Client: The target is a CPCC family cysteine-rich protein from Enterobacterales, possibly just one domain of it: MVIFFYIILKVILWVSNPKMVHQERCLNQLTRWTTGMINNLYPCPCCGKLVFESLGEHDICRNCNWEDDPFQYKNPDRKGGANRMSLNEAREAYQQDKAVI

My starting antibody Fv is: VH: QVQLQQSGAELMKPGASVKISCKSTGYTFTIYAIEWIKQRPGHGLEWIGEIDPGNGETNYNEKFKGKATFTADTSSNTAYMQLSSLTFEDSAVYYCARKLSRNEGDLPAYWGQGTSVTVSS VL: DIVMTQSPSSLSASLGGRVTITCKASQDLDLRLGWYQHRPGKGPRLLIHYAEFLLPGIPSRFSGGGSGRDYSFNISNLEPEDIATYYCLQYYGPATFGGGTKLEIK

In silico complex, binder last:
Amino acid sequence: MVIFFYIILKVILWVSNPKMVHQERCLNQLTRWTTGMINNLYPCPCCGKLVFESLGEHDICRNCNWEDDPFQYKNPDRKGGANRMSLNEAREAYQQDKAVI
Amino acid sequence: QVQLQQSGAELMKPGASVKISCKSTGYTFTIYAIEWIKQRPGHGLEWIGEIDPGNGETNYNEKFKGKATFTADTSSNTAYMQLSSLTFEDSAVYYCARKLSRNEGDLPAYWGQGTSVTVSS
Amino acid sequence: DIVMTQSPSSLSASLGGRVTITCKASQDLDLRLGWYQHRPGKGPRLLIHYAEFLLPGIPSRFSGGGSGRDYSFNISNLEPEDIATYYCLQYYGPATFGGGTKLEIK
């Protein structure tokens, strides 16, 4: 509730100031993210890309190669689930442009 | 949704061979291993082995080497198990199952409905 | 081969009750243990993996626990649909199943 109101207020303030091109880029990203959620696409836990039609089904992210293992999601420091890396290790590897395995 | 559909029941004579099919739908067939499990009346469940449909690699329980042979046809998304030199002890329900994850050390998660094989004179 | 000793082999319980099934392994499994529900005429249903982690969509009245060689499985608030045979499976090495537990509701 409070977060939803805060987001709406920021969008209203942002739209009211045409000189804030950087905030327009952030609004466009938020709009793409919310459109993905409306269309039942969910973010990959590793890279954040909206790729999954449902969570916890062991689908493999086409962007970063993370397999969506709900055990590793709930236990982000655990190795040896569906993925060799833990979720935390995979997030770090992705940020460094290294392979997620 | 992941589904594994197995071929129908088989009535066989001792010494014959039988081939059981397992057709997969709802996922990319080549990513996950297919396992085979035997259920004999009064003996519970017994793992026979597995096949990686992506590269054709197999891993057999030592008890079933020479008895069971796995193949996979990626054009039809179908895995097969052949049982050779059938005996009365091969009478069982046989299941195929997909591993939970692409990790080859993971457990079977999505199971077929089972195929009954009866060996009788 | 890792031997799985499951007990009891059968049990009977009342609707709304609670049951416990145990599996003991011949060696440490490092939590590589799963629990399956098997109704006749259907394939087994995976309920729990990694000893205690419920699969998505499995009711929270199912639970698992334990470590090392000793593992347990519980069903609380028993419902008629829980009539089944239950199996543990170790996947630390080549898969082996417990002997099964037939649950009846009286």

Where do they meet?

Consultant: The site spans target strand residues His58, Ile60, Asn65 and Glu67, helical Pro70, Phe71 and Lys74, and a loop from Arg78 to Arg84. The heavy chain faces the strands and loop, the light chain mainly the helical patch. Antibody residues carry H: or L:, target residues have no prefix, and numbering is sequential along each chain. All structures and binding effects here are model predictions, not experimental findings. Each mutant is compared with the template, the best design up to that point.

Client: What happens with H:arginine 102 to leucine and L:phenylalanine 53 to lysine?

Consultant: That mutant ranks far lower, with no reliable pose. In the template, H:Arg102 of CDR-H3 packs against Ile60 and Glu67, forms a salt bridge with Glu67, and hydrogen-bonds to Asn65, Asn83 and, through its backbone, Glu67. L:Phe53 of CDR-L2 rests on Pro70, Phe71 and Lys74. Leucine lacks arginine's polar tip, and lysine would put positive charge near Lys74, so either could be responsible.

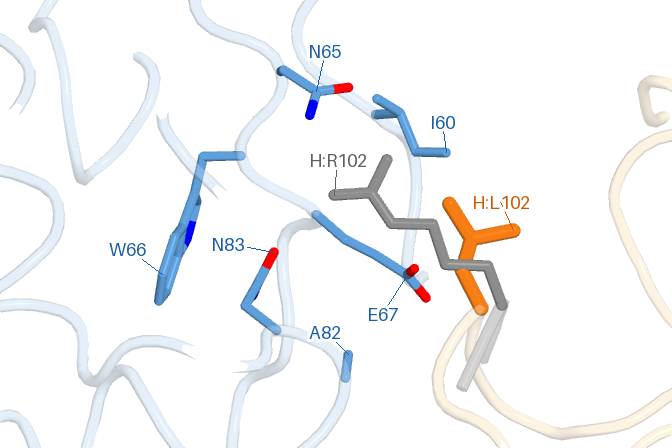
H:arginine 102 to leucine is overlaid on the template's pose near Ile60, Asn65 and Glu67, with the old side chain gray, the new one orange and target residues blue. Dashes in these pictures mark polar contacts in a single prediction; a bond that most other predictions lack is treated as absent in the text.

Client: And H:tyrosine 32 to tryptophan?

Consultant: It ranks higher and becomes the template. In CDR-H1, H:Tyr32 hydrogen-bonds to the His58 backbone, whereas H:Trp32 packs against Ile60 and hydrogen-bonds to Glu67. H:Asn103 also gains a bond to the Gly80 backbone. Covering nonpolar Ile60 with a ring plausibly helps.

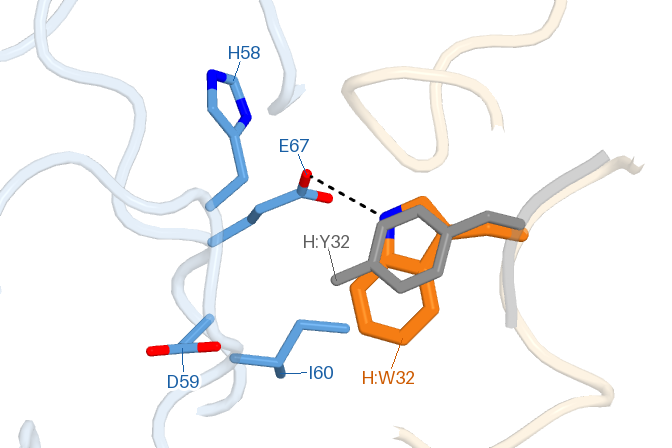
H:tyrosine 32 to tryptophan is shown with His58, Ile60 and Glu67.

Client: How about L:arginine 32 to threonine?

Consultant: The change is predicted to be deleterious. L:Arg32 of CDR-L1 sits near the similarly charged Arg78, while threonine makes no lasting target contact. Removing a repulsion would normally help, so the contacts leave this result unexplained.

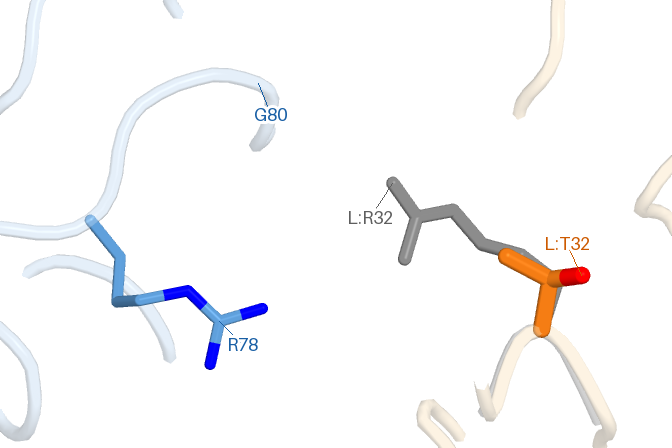
L:arginine 32 to threonine is shown with Arg78 and Gly80.

Client: Suppose I combine L:tyrosine 50 to glycine with L:phenylalanine 53 to glutamate.

Consultant: The pair ranks far worse, and its placement is uncertain. Both CDR-L2 rings lie against Phe71 in the template, with L:Phe53 also covering Pro70 and Lys74. Glutamate could in principle pair with Lys74, but losing both rings probably strips away too much nonpolar packing.

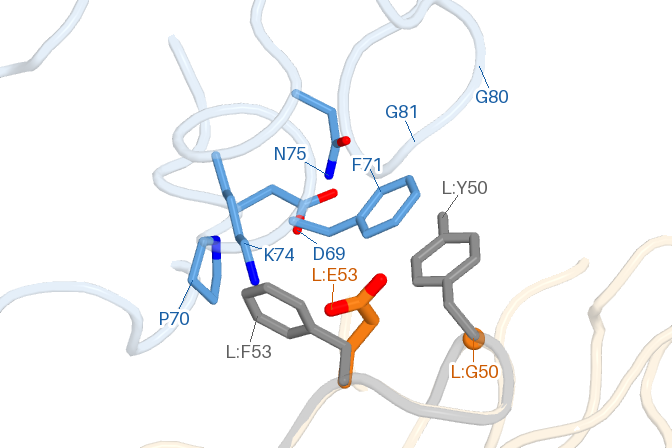
L:tyrosine 50 to glycine and L:phenylalanine 53 to glutamate are overlaid on the template's pose near Pro70, Phe71 and Lys74.

Client: What about H:tryptophan 32 to tyrosine with H:proline 108 to alanine?

Consultant: This ranks lower. Tyrosine returns to the His58 backbone, giving up the Ile60 and Glu67 contacts, and H:Asn103 loses its bond to Gly80. Neither residue at H:108 steadily touches the target. The reversal fits the earlier preference for tryptophan, though alanine may contribute.

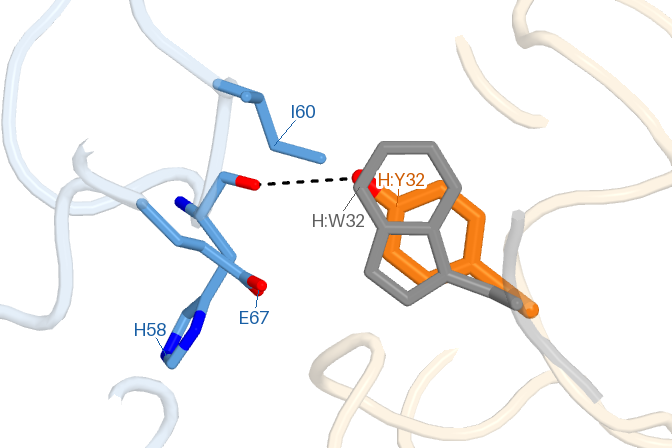
H:tryptophan 32 to tyrosine is shown with His58, Ile60 and Glu67.

Client: And H:serine 101 to glycine with H:aspartate 106 to glutamate?

Consultant: Together they are predicted to be beneficial, and both enter the template. H:Ser101 packs against Ala82, while glycine only grazes His58, Glu67 and Ala82. H:Asp106 has no stable contact, but the longer glutamate packs on Ala82 and hydrogen-bonds to its backbone, despite nearing negatively charged Asp69. H:Asn103 trades its Gly80 bond for a backbone-to-backbone bond with Ala82 and packing along Ala82 and Asn83. CDR-H3 seems to fit the target loop more closely, though neither change can be credited alone.

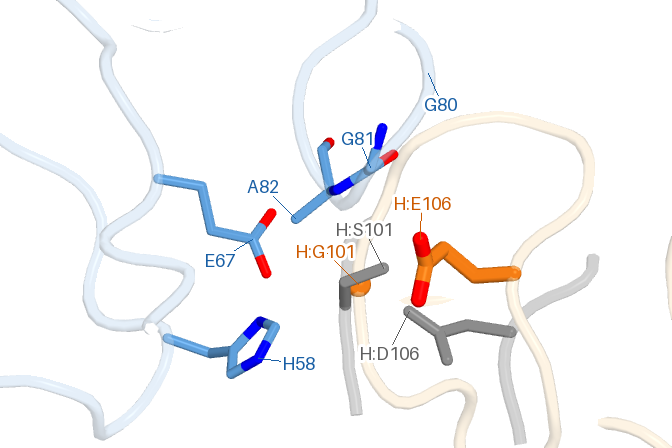
H:serine 101 to glycine and H:aspartate 106 to glutamate are shown with His58, Glu67, Gly81 and Ala82.

Client: How does L:tyrosine 50 to proline fare?

Consultant: It ranks far worse, leaving no dependable pose. L:Tyr50 now both packs against Phe71 and hydrogen-bonds to the Gly80 backbone. Proline has neither the aromatic ring nor the hydroxyl, and its constrained backbone may distort CDR-L2.

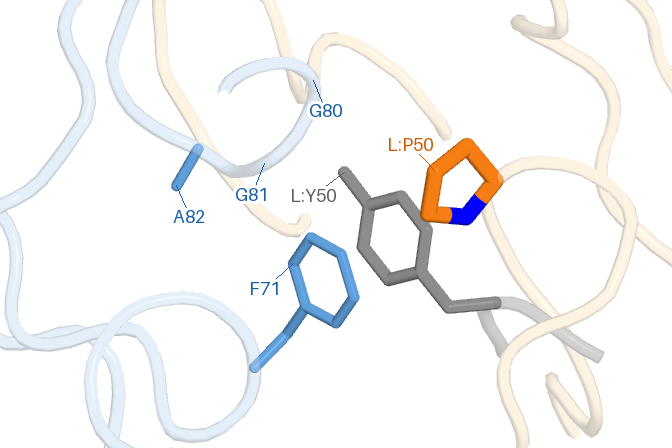
L:tyrosine 50 to proline is shown with Phe71, Gly80 and Gly81.

Client: What of L:tyrosine 50 to lysine with L:phenylalanine 53 to tryptophan?

Consultant: The mutant ranks below the template. Lysine still lies against Phe71 but loses the Gly80 bond. Tryptophan keeps phenylalanine's contacts with Phe71 and Lys74 and adds Asn75. Elsewhere, H:Asn103 slips off Asn83, and L:Arg32 is no longer close to Arg78. Long side chains apparently preserve some packing here, but which change causes the decline is unresolved.

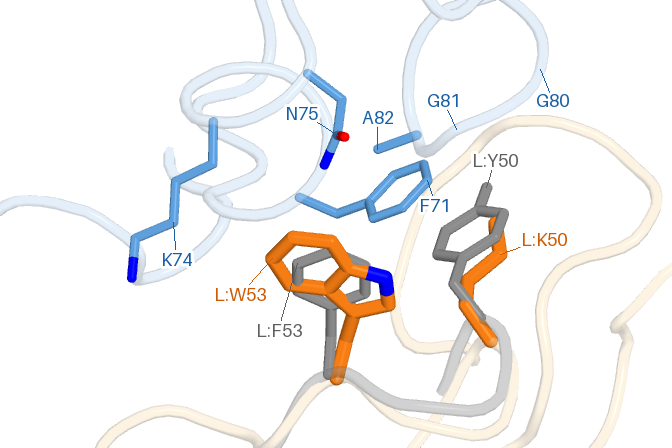
L:tyrosine 50 to lysine and L:phenylalanine 53 to tryptophan are shown with Phe71, Lys74, Asn75 and Gly80.

Client: Take H:tryptophan 32 to tyrosine with H:asparagine 103 to glycine.

Consultant: That ranks far lower, and no convincing complex emerges. In the template, H:Trp32 contacts Ile60 and Glu67, while H:Asn103 hydrogen-bonds to the Gly81 and Ala82 backbones and packs along Ala82 and Asn83. Earlier designs hold a pose with tyrosine, so I suspect the loss of asparagine, whose amide suits exposed backbone, but it is not isolated.

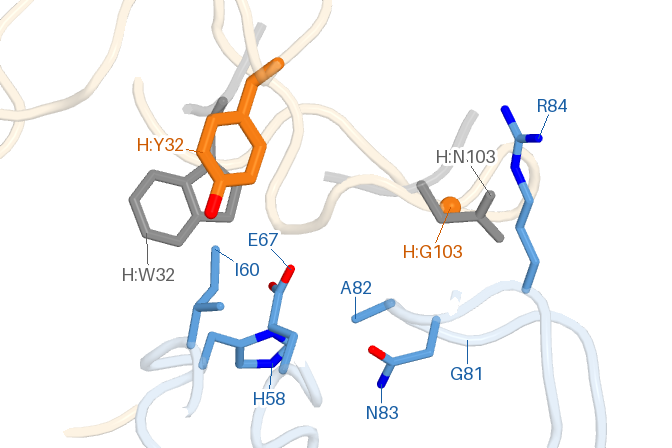
H:tryptophan 32 to tyrosine and H:asparagine 103 to glycine are shown with Ile60, Glu67, Gly81, Ala82 and Asn83.

Client: And L:leucine 55 to alanine?

Consultant: It ranks better, so alanine joins the template. Neither residue at this CDR-L2 position steadily contacts the target. However, L:Tyr50 gains packing on Gly81 and L:Pro56 on Glu57, while H:Ile31 leaves Ile60 and H:Trp32 loses its Glu67 contacts. The smaller side chain may let the interface settle differently, an indirect effect.

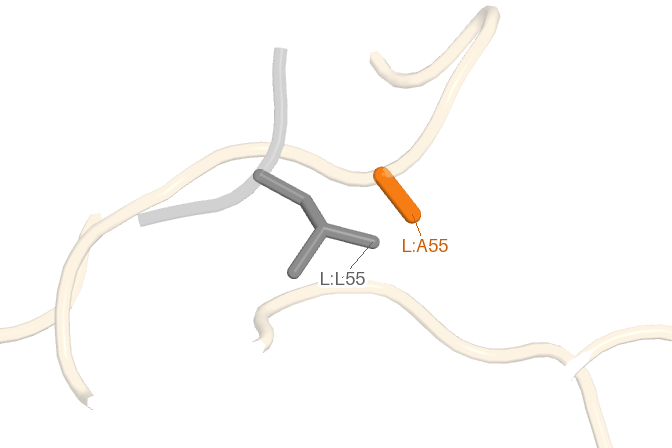
L:leucine 55 to alanine is shown, with no target residue near enough to draw.

Client: What follows from H:arginine 102 to leucine with H:glutamate 106 to asparagine?

Consultant: The prediction is strongly deleterious, with no trustworthy pose. Leucine cannot reproduce arginine's salt bridge to Glu67 or its side-chain hydrogen bonds. Asparagine removes the like charge near Asp69, but may be too short to match glutamate's packing on Gly81 and Ala82. Any electrostatic relief appears insufficient.

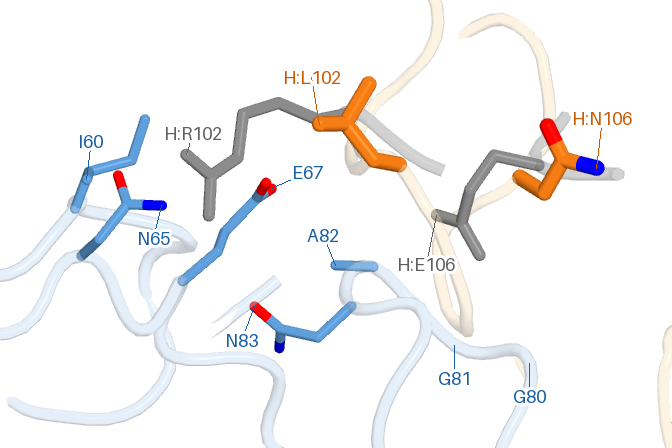
H:arginine 102 to leucine and H:glutamate 106 to asparagine are overlaid on the template's pose near Asn65, Glu67, Gly81 and Ala82.

Client: How about H:leucine 100 to valine with H:arginine 102 to lysine?

Consultant: This pair ranks worse. Valine keeps leucine's packing on His58 and adds a backbone hydrogen bond to it. Lysine retains the bond to Asn83 and the backbone bond to Glu67, but loses the salt bridge, the Asn65 bonds and the packing on Ile60 and Glu67. H:Ile31 regains Ile60 and H:Trp32 regains Glu67, while L:Tyr50 leaves Gly81. Positive charge alone seems a poor substitute for arginine's broad guanidinium group, although valine's share is unknown.

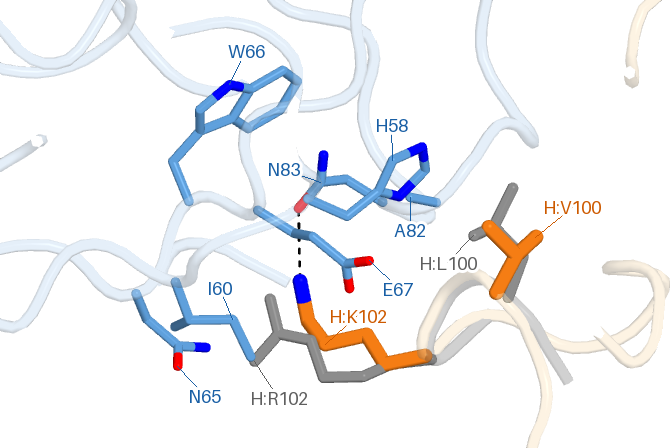
H:leucine 100 to valine and H:arginine 102 to lysine are shown with His58, Ile60, Asn65, Glu67 and Asn83.

Client: And H:tryptophan 32 to phenylalanine?

Consultant: That is predicted to be neutral, and the template keeps tryptophan. H:Trp32 packs against Ile60, whereas phenylalanine just brushes Ile60 and Glu67. A hydrogen bond therefore seems unnecessary here. Both rings sit near Ile60, while tyrosine's hydroxyl may draw it toward His58 instead.

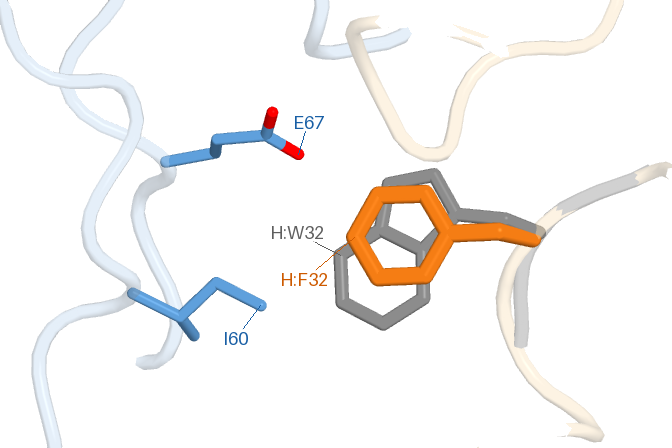
H:tryptophan 32 to phenylalanine is shown with Ile60 and Glu67.

Client: What about H:arginine 102 to isoleucine with L:phenylalanine 53 to glycine?

Consultant: It ranks far lower and cannot be placed reliably. Isoleucine offers no polar group for Asn65 or Glu67, and glycine has no side chain to cover Pro70, Phe71 and Lys74. Both patches probably suffer, in unknown proportions.

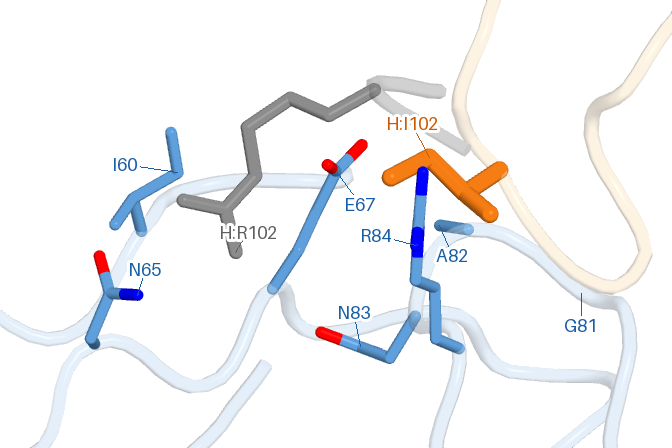
H:arginine 102 to isoleucine is overlaid on the template's pose near Ile60, Asn65 and Glu67.

Client: Suppose I make H:isoleucine 31 to leucine and H:lysine 99 to arginine.

Consultant: The mutant ranks higher and takes over as the template. Neither position, in CDR-H1 and CDR-H3 respectively, holds a target contact before or after. L:Asp30 gains a hydrogen bond from its backbone to Arg78, and L:Tyr50 shifts its bond from the Gly80 backbone to that of Gly81. The benefit looks indirect, and the contacts do not reveal which change supplies it.

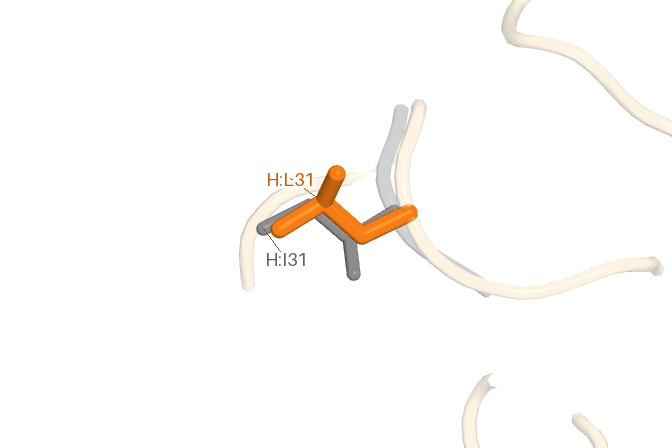
H:isoleucine 31 to leucine is shown, with no target residue within drawing range.

Client: And H:glycine 101 to valine?

Consultant: Valine ranks far worse. It packs against His58, Glu67 and Ala82, which glycine only skims, and L:His49 gains a hydrogen bond to His58. Yet H:Asn103 loses its bonds to the Ala82 and Asn83 backbones and its packing on Asn83. The branched side chain probably wedges CDR-H3 away from the target loop, so filling a gap can cost better contacts nearby.

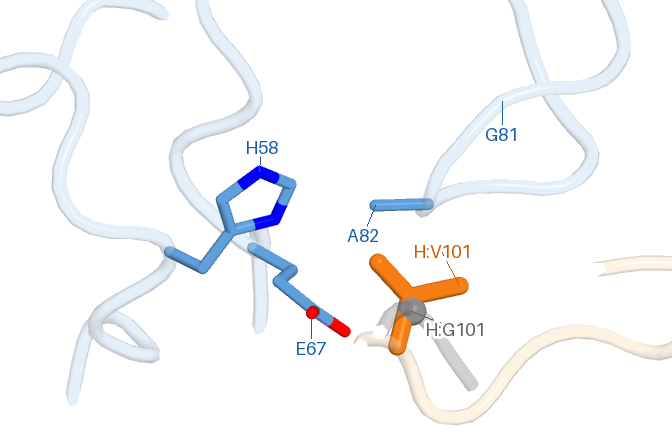
H:glycine 101 to valine is shown with His58, Glu67, Gly81 and Ala82.

Client: How does H:leucine 100 to phenylalanine with H:arginine 102 to threonine come out?

Consultant: It is predicted to be strongly deleterious, with no credible pose. Phenylalanine may crowd His58, where leucine packs. Threonine is uncharged and probably too short to span Ile60, Asn65 and Glu67 as arginine does. The two effects cannot be separated.

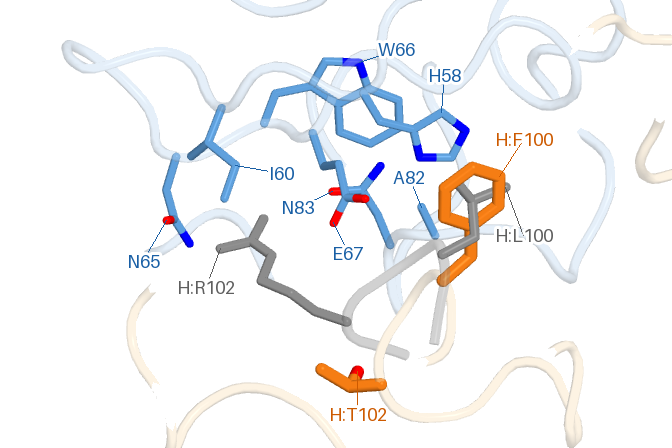
H:leucine 100 to phenylalanine and H:arginine 102 to threonine are overlaid on the template's pose near His58, Ile60, Asn65 and Glu67.

Client: Which design is best overall?

Consultant: The template carrying H:Leu31, H:Trp32, H:Arg99, H:Gly101, H:Glu106 and L:Ala55 ranks far higher than the start, with a confidently predicted interface: VH: QVQLQQSGAELMKPGASVKISCKSTGYTFTLWAIEWIKQRPGHGLEWIGEIDPGNGETNYNEKFKGKATFTADTSSNTAYMQLSSLTFEDSAVYYCARRLGRNEGELPAYWGQGTSVTVSS VL: DIVMTQSPSSLSASLGGRVTITCKASQDLDLRLGWYQHRPGKGPRLLIHYAEFLAPGIPSRFSGGGSGRDYSFNISNLEPEDIATYYCLQYYGPATFGGGTKLEIK

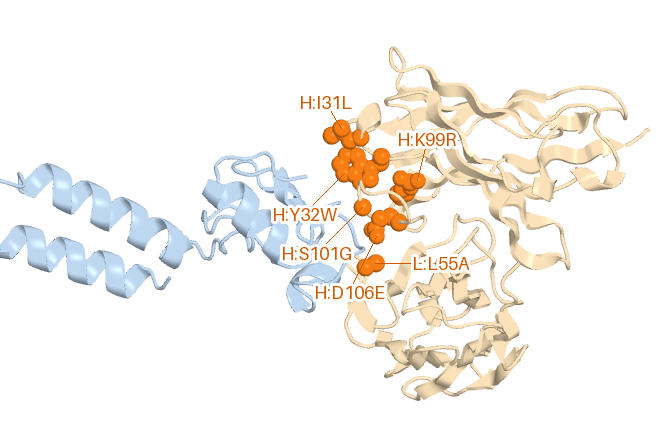
The whole final complex shows the target in pale blue, the binder in pale orange and side chains that differ from the start as orange spheres.

Client: So what does this target want from a binder?

Consultant: Along the strands, the predictions favor arginine at H:102 to engage Ile60, Asn65 and Glu67. Every mutant replacing it ranks lower, though each carries a second change. Beside it, they favor tryptophan or phenylalanine at H:32 near Ile60, and retain leucine at H:100 against His58.

For the loop from Gly81 to Arg84, they favor a close approach, with tiny glycine at H:101, asparagine at H:103 bonding to backbone, and glutamate at H:106 reaching Gly81 and Ala82. The helical patch appears to want aromatic rings, with L:Tyr50 on Phe71 and L:Phe53 across Pro70, Phe71 and Lys74. Modelled salt bridges from L:Asp30 to Arg78 and L:Glu52 to Lys74 flank these rings, and small alanine is preferred at nearby L:55.

The predictions argue against bulk at H:101, short or nonpolar residues at H:102, tyrosine at H:32, proline at L:50 and stripping the CDR-L2 rings. They also caution against removing a residue merely because it sits near a like charge, as L:Arg32 shows.